# Shaping a nanobody against a tick von Hippel-Lindau protein

The target was a putative von Hippel-Lindau protein from ticks (Ixodoidea), possibly a single domain of it, and the binder was a 125-residue nanobody.

Target sequence: MSAGDVPPGLSGPSLVPSFVRFVNRTGRRVDVIWLDYNGTRVKYKSLEPAQVFDVDTFVNHPWIFRDSLTHDRLVVRHREVFLPPEPGRAGPGGERTRRIVPITLPVYSLKENCFQEIRKRIAPPDAICKTEIPTALQQEFLQFLQQR

Starting nanobody: QVQLQESGGGLVQAGGSLRLSCAASGRTVSDLNMGWFRKAPGKEREFVAAINSPGGTLYYADSVKGRFAFSRDNAKNTVYLQMNSLKPEDTAVYYCVAVYSDRPGGPTGDFYQYWGQGTQVTVSS

Folding the sequences together gives this model.
Amino acid sequence: MSAGDVPPGLSGPSLVPSFVRFVNRTGRRVDVIWLDYNGTRVKYKSLEPAQVFDVDTFVNHPWIFRDSLTHDRLVVRHREVFLPPEPGRAGPGGERTRRIVPITLPVYSLKENCFQEIRKRIAPPDAICKTEIPTALQQEFLQFLQQR
Amino acid sequence: QVQLQESGGGLVQAGGSLRLSCAASGRTVSDLNMGWFRKAPGKEREFVAAINSPGGTLYYADSVKGRFAFSRDNAKNTVYLQMNSLKPEDTAVYYCVAVYSDRPGGPTGDFYQYWGQGTQVTVSS
């Protein structure tokens, strides 16, 4: 994504419909979240692995995806913000088809992967102060736990 | 704020017909994605039919295709579900549902913000 291609944080006008089928291709329970006209997150559904969710949405309406338990970011085609595509032309029989939209895990950085593993093993979170992990990374870990 | 009032339910013999009505207030039906769900005892709520977006795209559950017809009357601010060739399996409480048409829609209950109180349909064998 170039410096000029910042994904929108809120829905634009509902002019062009877009028909999608979200598919959870992760091993996590996934929240499917619409960003409304004010940028407010609106959860429409939580999907167990392999579940699908058919949505009639609009071009310029952004969607995001989060692990239901941890709030870890998930992606569609390597992007955190999904923008529904313009509908394709009708098939040979004139039938409307849904665009398949697989939700997947991103390639997390090494630091993110490590923080996810630490999160699984340390409770309460402030127990990180009892580890030999450098203080700056302990602070980053605590910030990581606050991300939504 | 949208209020929905269903009517037209009742007892009917298998093979018969009923027409359900849903009168909307607080918003014009042309500005709503509207639909019908049904709930039979001991079963999960089931999508029946919907009309979404400008242009009036119609959706039907496979179990009712060809037997049920959804329509909208803008002048009366009312939607209808014409139910033909009724079967005992159609016995349920039928709910009218709605959401503003500028929001995402679809064939599951997750999309609908406003729900009527329901009307009972009973199909005897």

The site lay mostly on target strands, which supplied Phe19, Trp34, Asp36, Val42, Tyr44, Lys45, Phe53 through Phe58, and Trp63, while loops added Leu15, Tyr37 and Arg96. The starting nanobody met it through residues 102 to 105 of its third binding loop, CDR3.

Every structure and effect reported here was computed, not measured. All substitutions were in the nanobody, numbered sequentially rather than by an antibody scheme, and each variant was built from and compared with the current lead.

## 1. Gly105 to Ser

Consider Gly105 to Ser: relative to the starting design, predicted affinity rose. Both residues made a backbone-to-backbone hydrogen bond with target Asp56, although the pose shifted. The position gained no new contact to explain the improvement, but serine may have steadied the loop by restricting its backbone. This variant became the current lead.

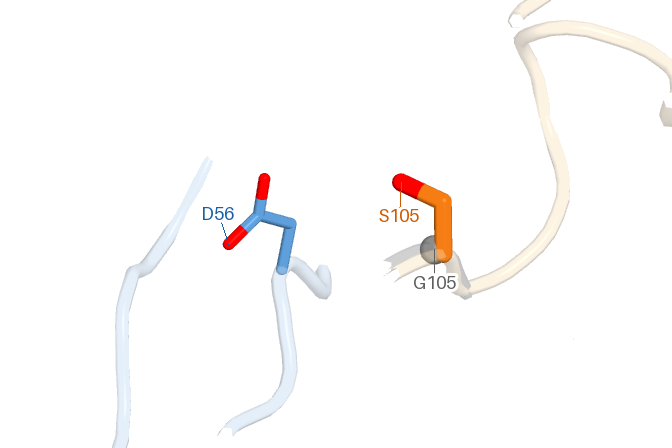
Gly105 to Ser beside target Asp56, with the old side chain in gray, the new one in orange and target residues in blue. In every panel, a dashed line is a polar contact in that particular model; the text counts only contacts that most of the models share.

## 2. Thr108 to Pro and Asp110 to Arg

Thr108 to Pro with Asp110 to Arg amounted to a large loss for predicted binding. Thr108 had only grazed target Phe53, whereas Asp110 had formed a salt bridge with target Lys45. The variant could not be placed reliably. Charge reversal opposite a lysine was a plausible cause, but proline could also have distorted the loop.

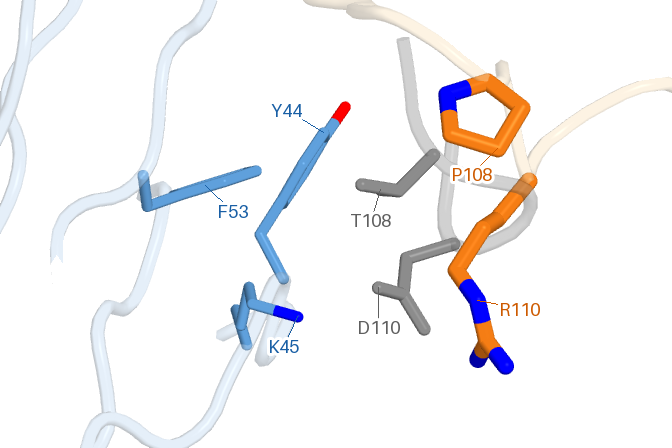
Thr108 to Pro and Asp110 to Arg, with target Tyr44, Lys45 and Phe53.

## 3. Tyr59 to Lys

Tyr59 to Lys registered as a predicted drop in affinity. In CDR2, the tyrosine had lightly touched target Phe19 and Asp56, and lysine formed a salt bridge with Asp56. Binder Pro104 gained packing on target Thr57, while binder Pro107 lost it on target Asp54. The new ion pair apparently did not repay the loss of the ring and the changed loop contacts.

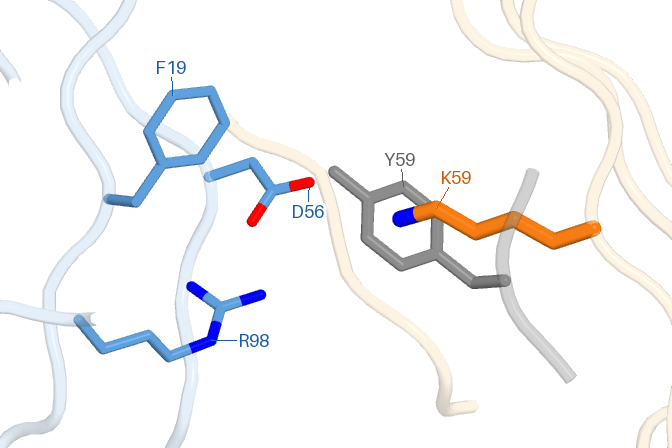
Tyr59 to Lys, with target Phe19, Asp56 and Arg98.

## 4. Arg103 to Gly and Ser105 to Gly

With Arg103 to Gly and Ser105 to Gly, modelled affinity fell far below that of the current lead. Arg103 had rested against target Trp34, and Ser105 had held the backbone bond to target Asp56. No dependable pose remained. The pair removed a packing side chain and undid the earlier gain, and two added glycines probably loosened the loop.

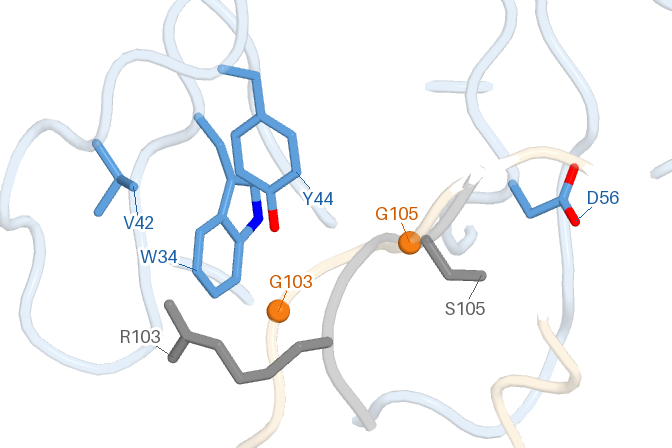
Arg103 to Gly and Ser105 to Gly, with target Trp34, Val42, Tyr44 and Asp56.

## 5. Gly55 to Glu

Gly55 to Glu was a setback for computed binding. Neither residue at this CDR2 position contacted the target consistently, but binder Pro107 again lost its packing on target Asp54. Direct contacts offered no explanation, so the effect may have passed through loop shape or charge.

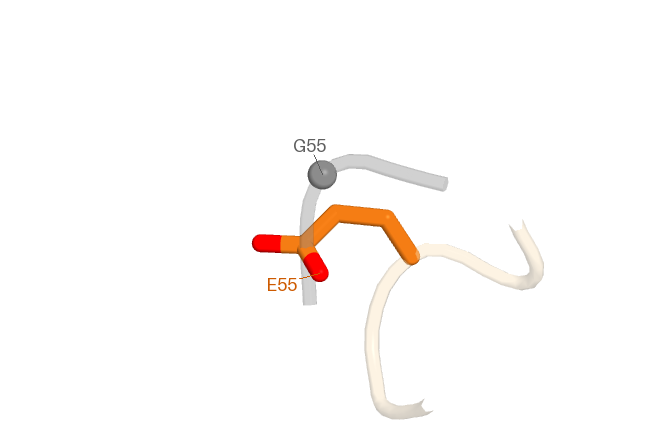
Gly55 to Glu, with no target residue near enough to be drawn.

## 6. Phe111 to Ile

Phe111 to Ile showed a decline in predicted affinity. Phenylalanine had spanned target Tyr44, Phe53 and Val55, whereas isoleucine reached only Tyr44. Binder Pro104 gained a backbone hydrogen bond to Tyr44 and packing on target Thr57, without making up the difference. The patch seemed to need the reach of a ring as well as hydrophobicity.

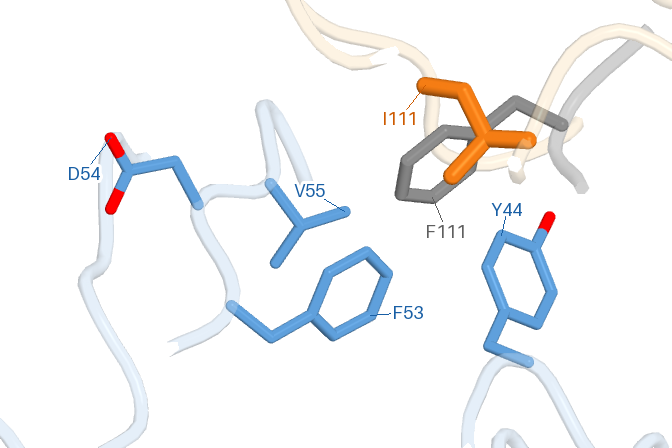
Phe111 to Ile, with target Tyr44, Phe53, Asp54 and Val55.

## 7. Pro104 to Leu and Asp110 to Tyr

Consider Pro104 to Leu together with Asp110 to Tyr: expected affinity dropped steeply. Pro104 had nestled among target Trp34, Tyr44 and Trp63, and Asp110 had paired with target Lys45. The variant's placement was uncertain, and either disruption could have been responsible.

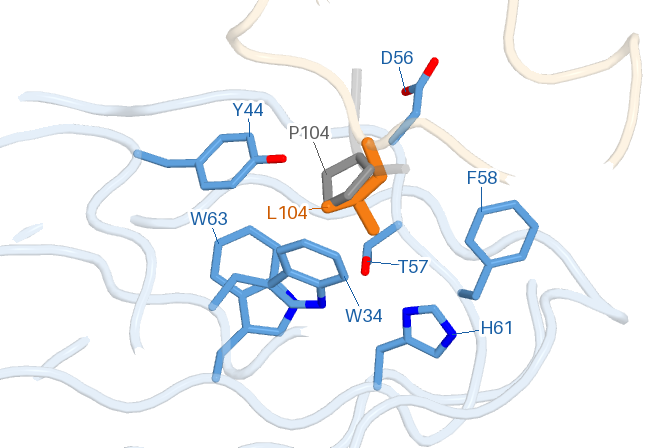
Pro104 to Leu, with target Trp34, Tyr44, Asp56, Thr57, Phe58, His61 and Trp63.

## 8. Asp102 to Phe

Asp102 to Phe proved a heavy loss for modelled binding. Aspartate had made hydrogen bonds involving backbone atoms with target Ser14 and Tyr37, and phenylalanine yielded no trustworthy pose. A bulky nonpolar ring was probably a poor fit for a spot held by a short polar residue.

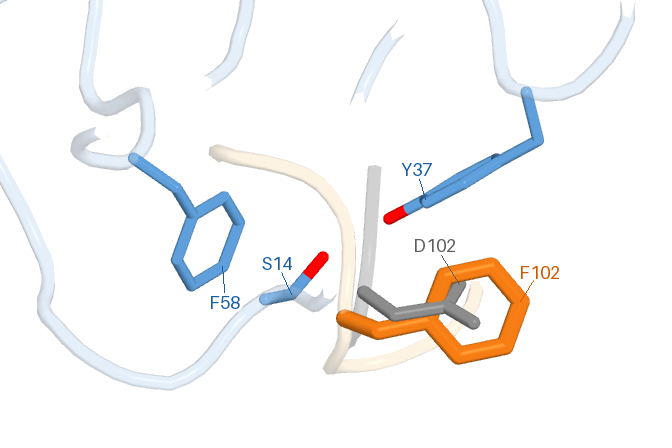
Asp102 to Phe, laid onto the earlier design's pose, with target Ser14, Tyr37 and Phe58.

## 9. Asp102 to Leu and Pro104 to Ile

Asp102 to Leu with Pro104 to Ile registered as a large predicted loss of affinity. The lead's bonds to target Ser14 and Tyr37 and its packing on target Trp34, Tyr44 and Trp63 gave way to an unresolved pose. Branched hydrophobic residues did not serve as a pair, though their separate costs were unknown.

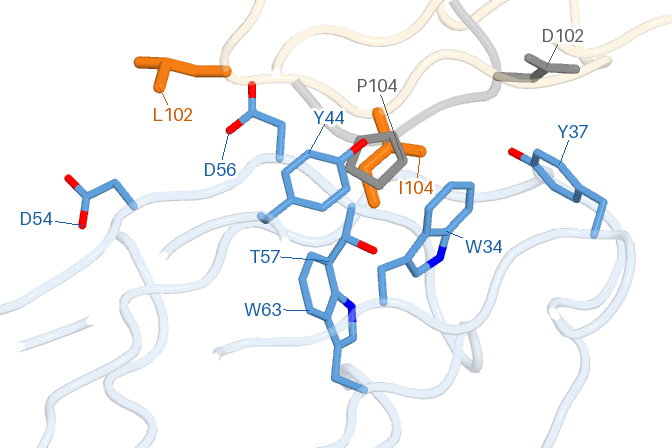
Asp102 to Leu and Pro104 to Ile, with target Trp34, Tyr37, Tyr44, Asp54, Asp56, Thr57 and Trp63.

## 10. Arg103 to His

With Arg103 to His, predicted affinity was sharply lowered. Histidine still lay against target Trp34, but the pose moved and binder Pro107 lost its contact with target Asp54. A short, rigid ring may have reached the tryptophan only by displacing the loop.

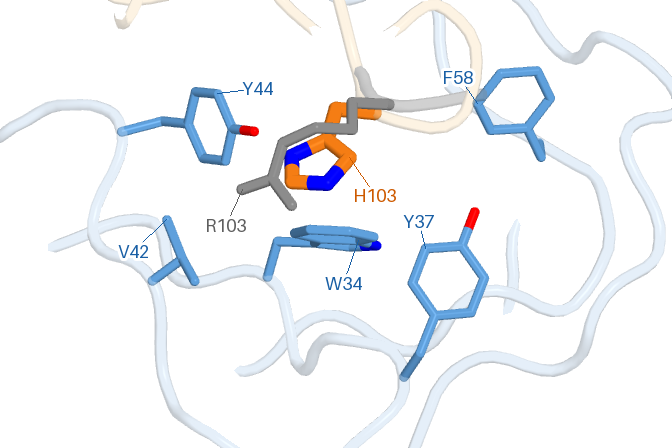
Arg103 to His, with target Trp34, Tyr37, Val42, Tyr44 and Phe58.

## 11. Pro104 to Leu and Phe111 to Ile

Pro104 to Leu with Phe111 to Ile was a severe setback for computed binding. The original residues had together covered target Trp34, Tyr44, Phe53, Val55 and Trp63, and the variant had no convincing pose. Since Ile111 alone had cost less, Leu104 probably added to the damage.

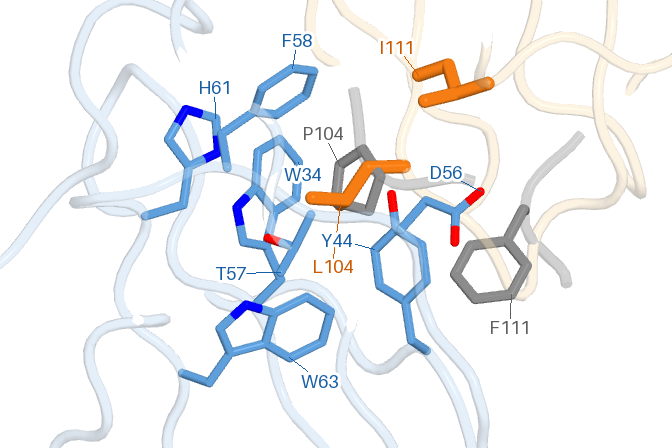
Pro104 to Leu and Phe111 to Ile, with target Trp34, Tyr44, Asp56, Thr57, Phe58, His61 and Trp63.

## 12. Pro104 to Val

Pro104 to Val showed a steep decline in predicted affinity. Although close to proline in size, valine could not be placed reliably against target Trp34, Tyr44 and Trp63. Proline's ring both stacks well on aromatic faces and fixes the backbone, which could explain why leucine, isoleucine and valine all appeared in much poorer variants.

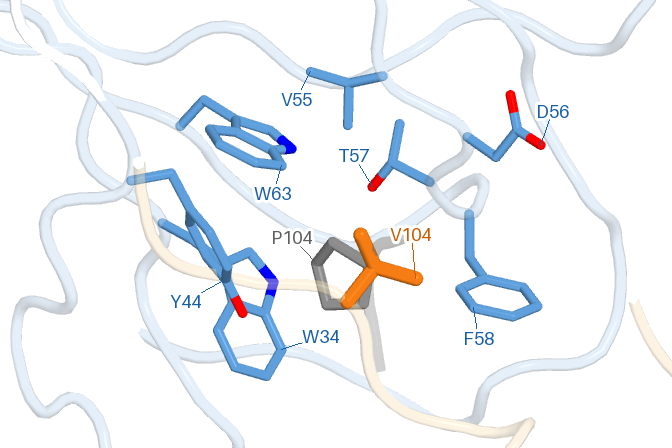
Pro104 to Val, laid onto the earlier design's pose, with target Trp34, Tyr44, Val55, Asp56, Thr57, Phe58 and Trp63.

## 13. Arg103 to Met

Consider Arg103 to Met: predicted affinity stayed about level, and the lead kept arginine. Methionine lay against target Trp34 as arginine had. Set beside the histidine and glycine variants, this suggested that a long, flexible side chain mattered more than positive charge.

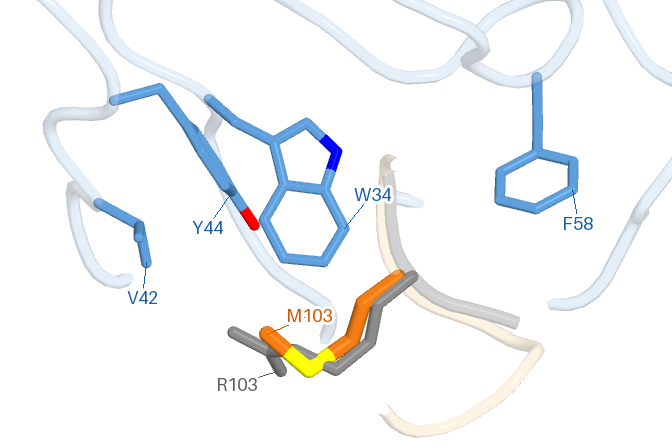
Arg103 to Met, with target Trp34, Val42, Tyr44 and Phe58.

## 14. Asp102 to Tyr

Asp102 to Tyr amounted to a large loss for modelled binding. Tyrosine kept the backbone hydrogen bond to target Tyr37 and packed against that residue, but lost the bond to target Ser14. The pose shifted, with binder Pro104 gaining target Thr57 and binder Pro107 losing target Asp54. Extra packing apparently could not replace what aspartate provided.

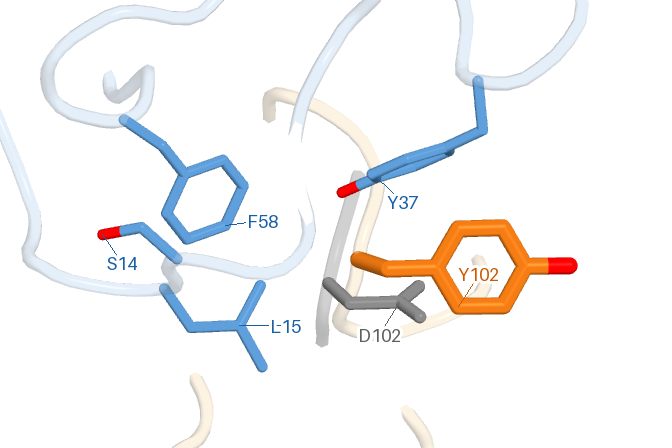
Asp102 to Tyr, with target Ser14, Leu15, Tyr37 and Phe58.

## 15. Gly109 to Ser and Gln113 to Arg

Gly109 to Ser with Gln113 to Arg registered as a predicted gain in affinity. Neither CDR3 position held a lasting target contact before or after. Binder Asp102, however, exchanged its bond to target Ser14 for packing on target Leu15. The benefit was presumably indirect and could not be assigned to either substitution alone. Both were carried into the current lead.

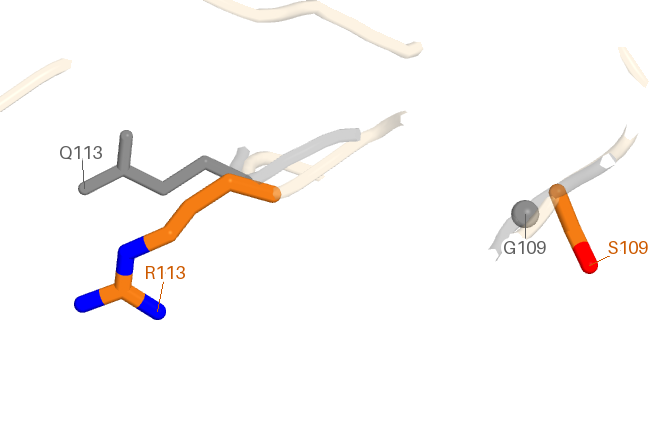
Gly109 to Ser and Gln113 to Arg, with no target residue near enough to be drawn.

## 16. Asp102 to Asn

With Asp102 to Asn, expected affinity fell far below that of the current lead. Aspartate had packed on target Leu15 and Tyr37 and made a backbone hydrogen bond to the latter. Asparagine kept no stable contact, and the pose changed. Because the two are nearly the same size, bulk alone could not explain this position's sensitivity. The carboxylate, absent from every replacement, probably mattered.

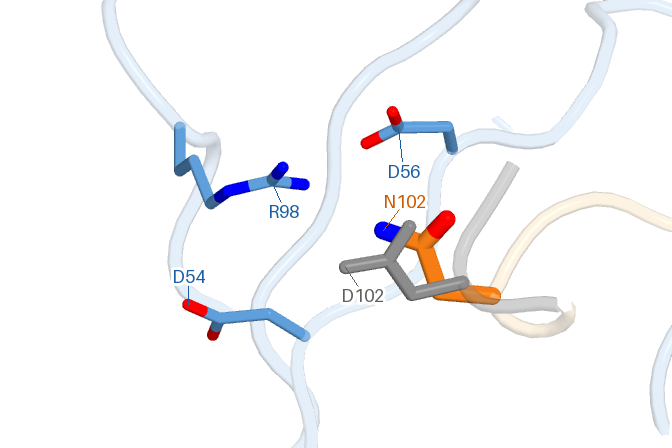
Asp102 to Asn, with the old binder laid onto the new pose, beside target Asp54, Asp56 and Arg98.

## What this target wants from a binder

The best design was variant 15, carrying Gly105 to Ser, Gly109 to Ser and Gln113 to Arg. Its interface was modelled with confidence, and it was predicted to bind far better than the starting nanobody.

Final nanobody: QVQLQESGGGLVQAGGSLRLSCAASGRTVSDLNMGWFRKAPGKEREFVAAINSPGGTLYYADSVKGRFAFSRDNAKNTVYLQMNSLKPEDTAVYYCVAVYSDRPSGPTSDFYRYWGQGTQVTVSS

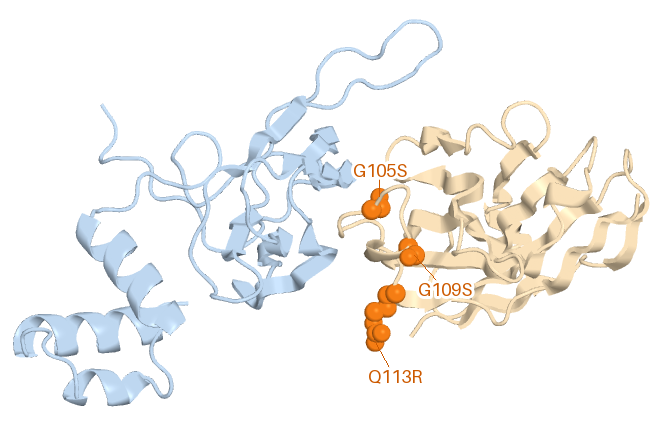
The final complex, with the target in pale blue, the binder in pale orange and side chains that differ from the start as orange spheres.

The predictions favored a CDR3 with proline at 104 among target Trp34, Tyr44 and Trp63, and phenylalanine at 111 across target Tyr44, Phe53 and Val55. They favored aspartate at 102 beside target Leu15 and Tyr37, and a long, flexible arginine or methionine at 103 against target Trp34.

Around this core, target Asp56 was hydrogen-bonded by binder Asn52, Tyr59 and the backbone of Ser105. Binder Asp110 paired with target Lys45, though it was never changed alone. Binder Pro107 rested on target Asp54, a contact lost only in poorer variants.

The predictions argued against branched side chains at 104 or 111, neutral replacements at 102, histidine at 103, lysine at 59 and glutamate at 55. They favored keeping the core side chains and adjusting the loop around them, where both gains involved replacing a glycine with serine.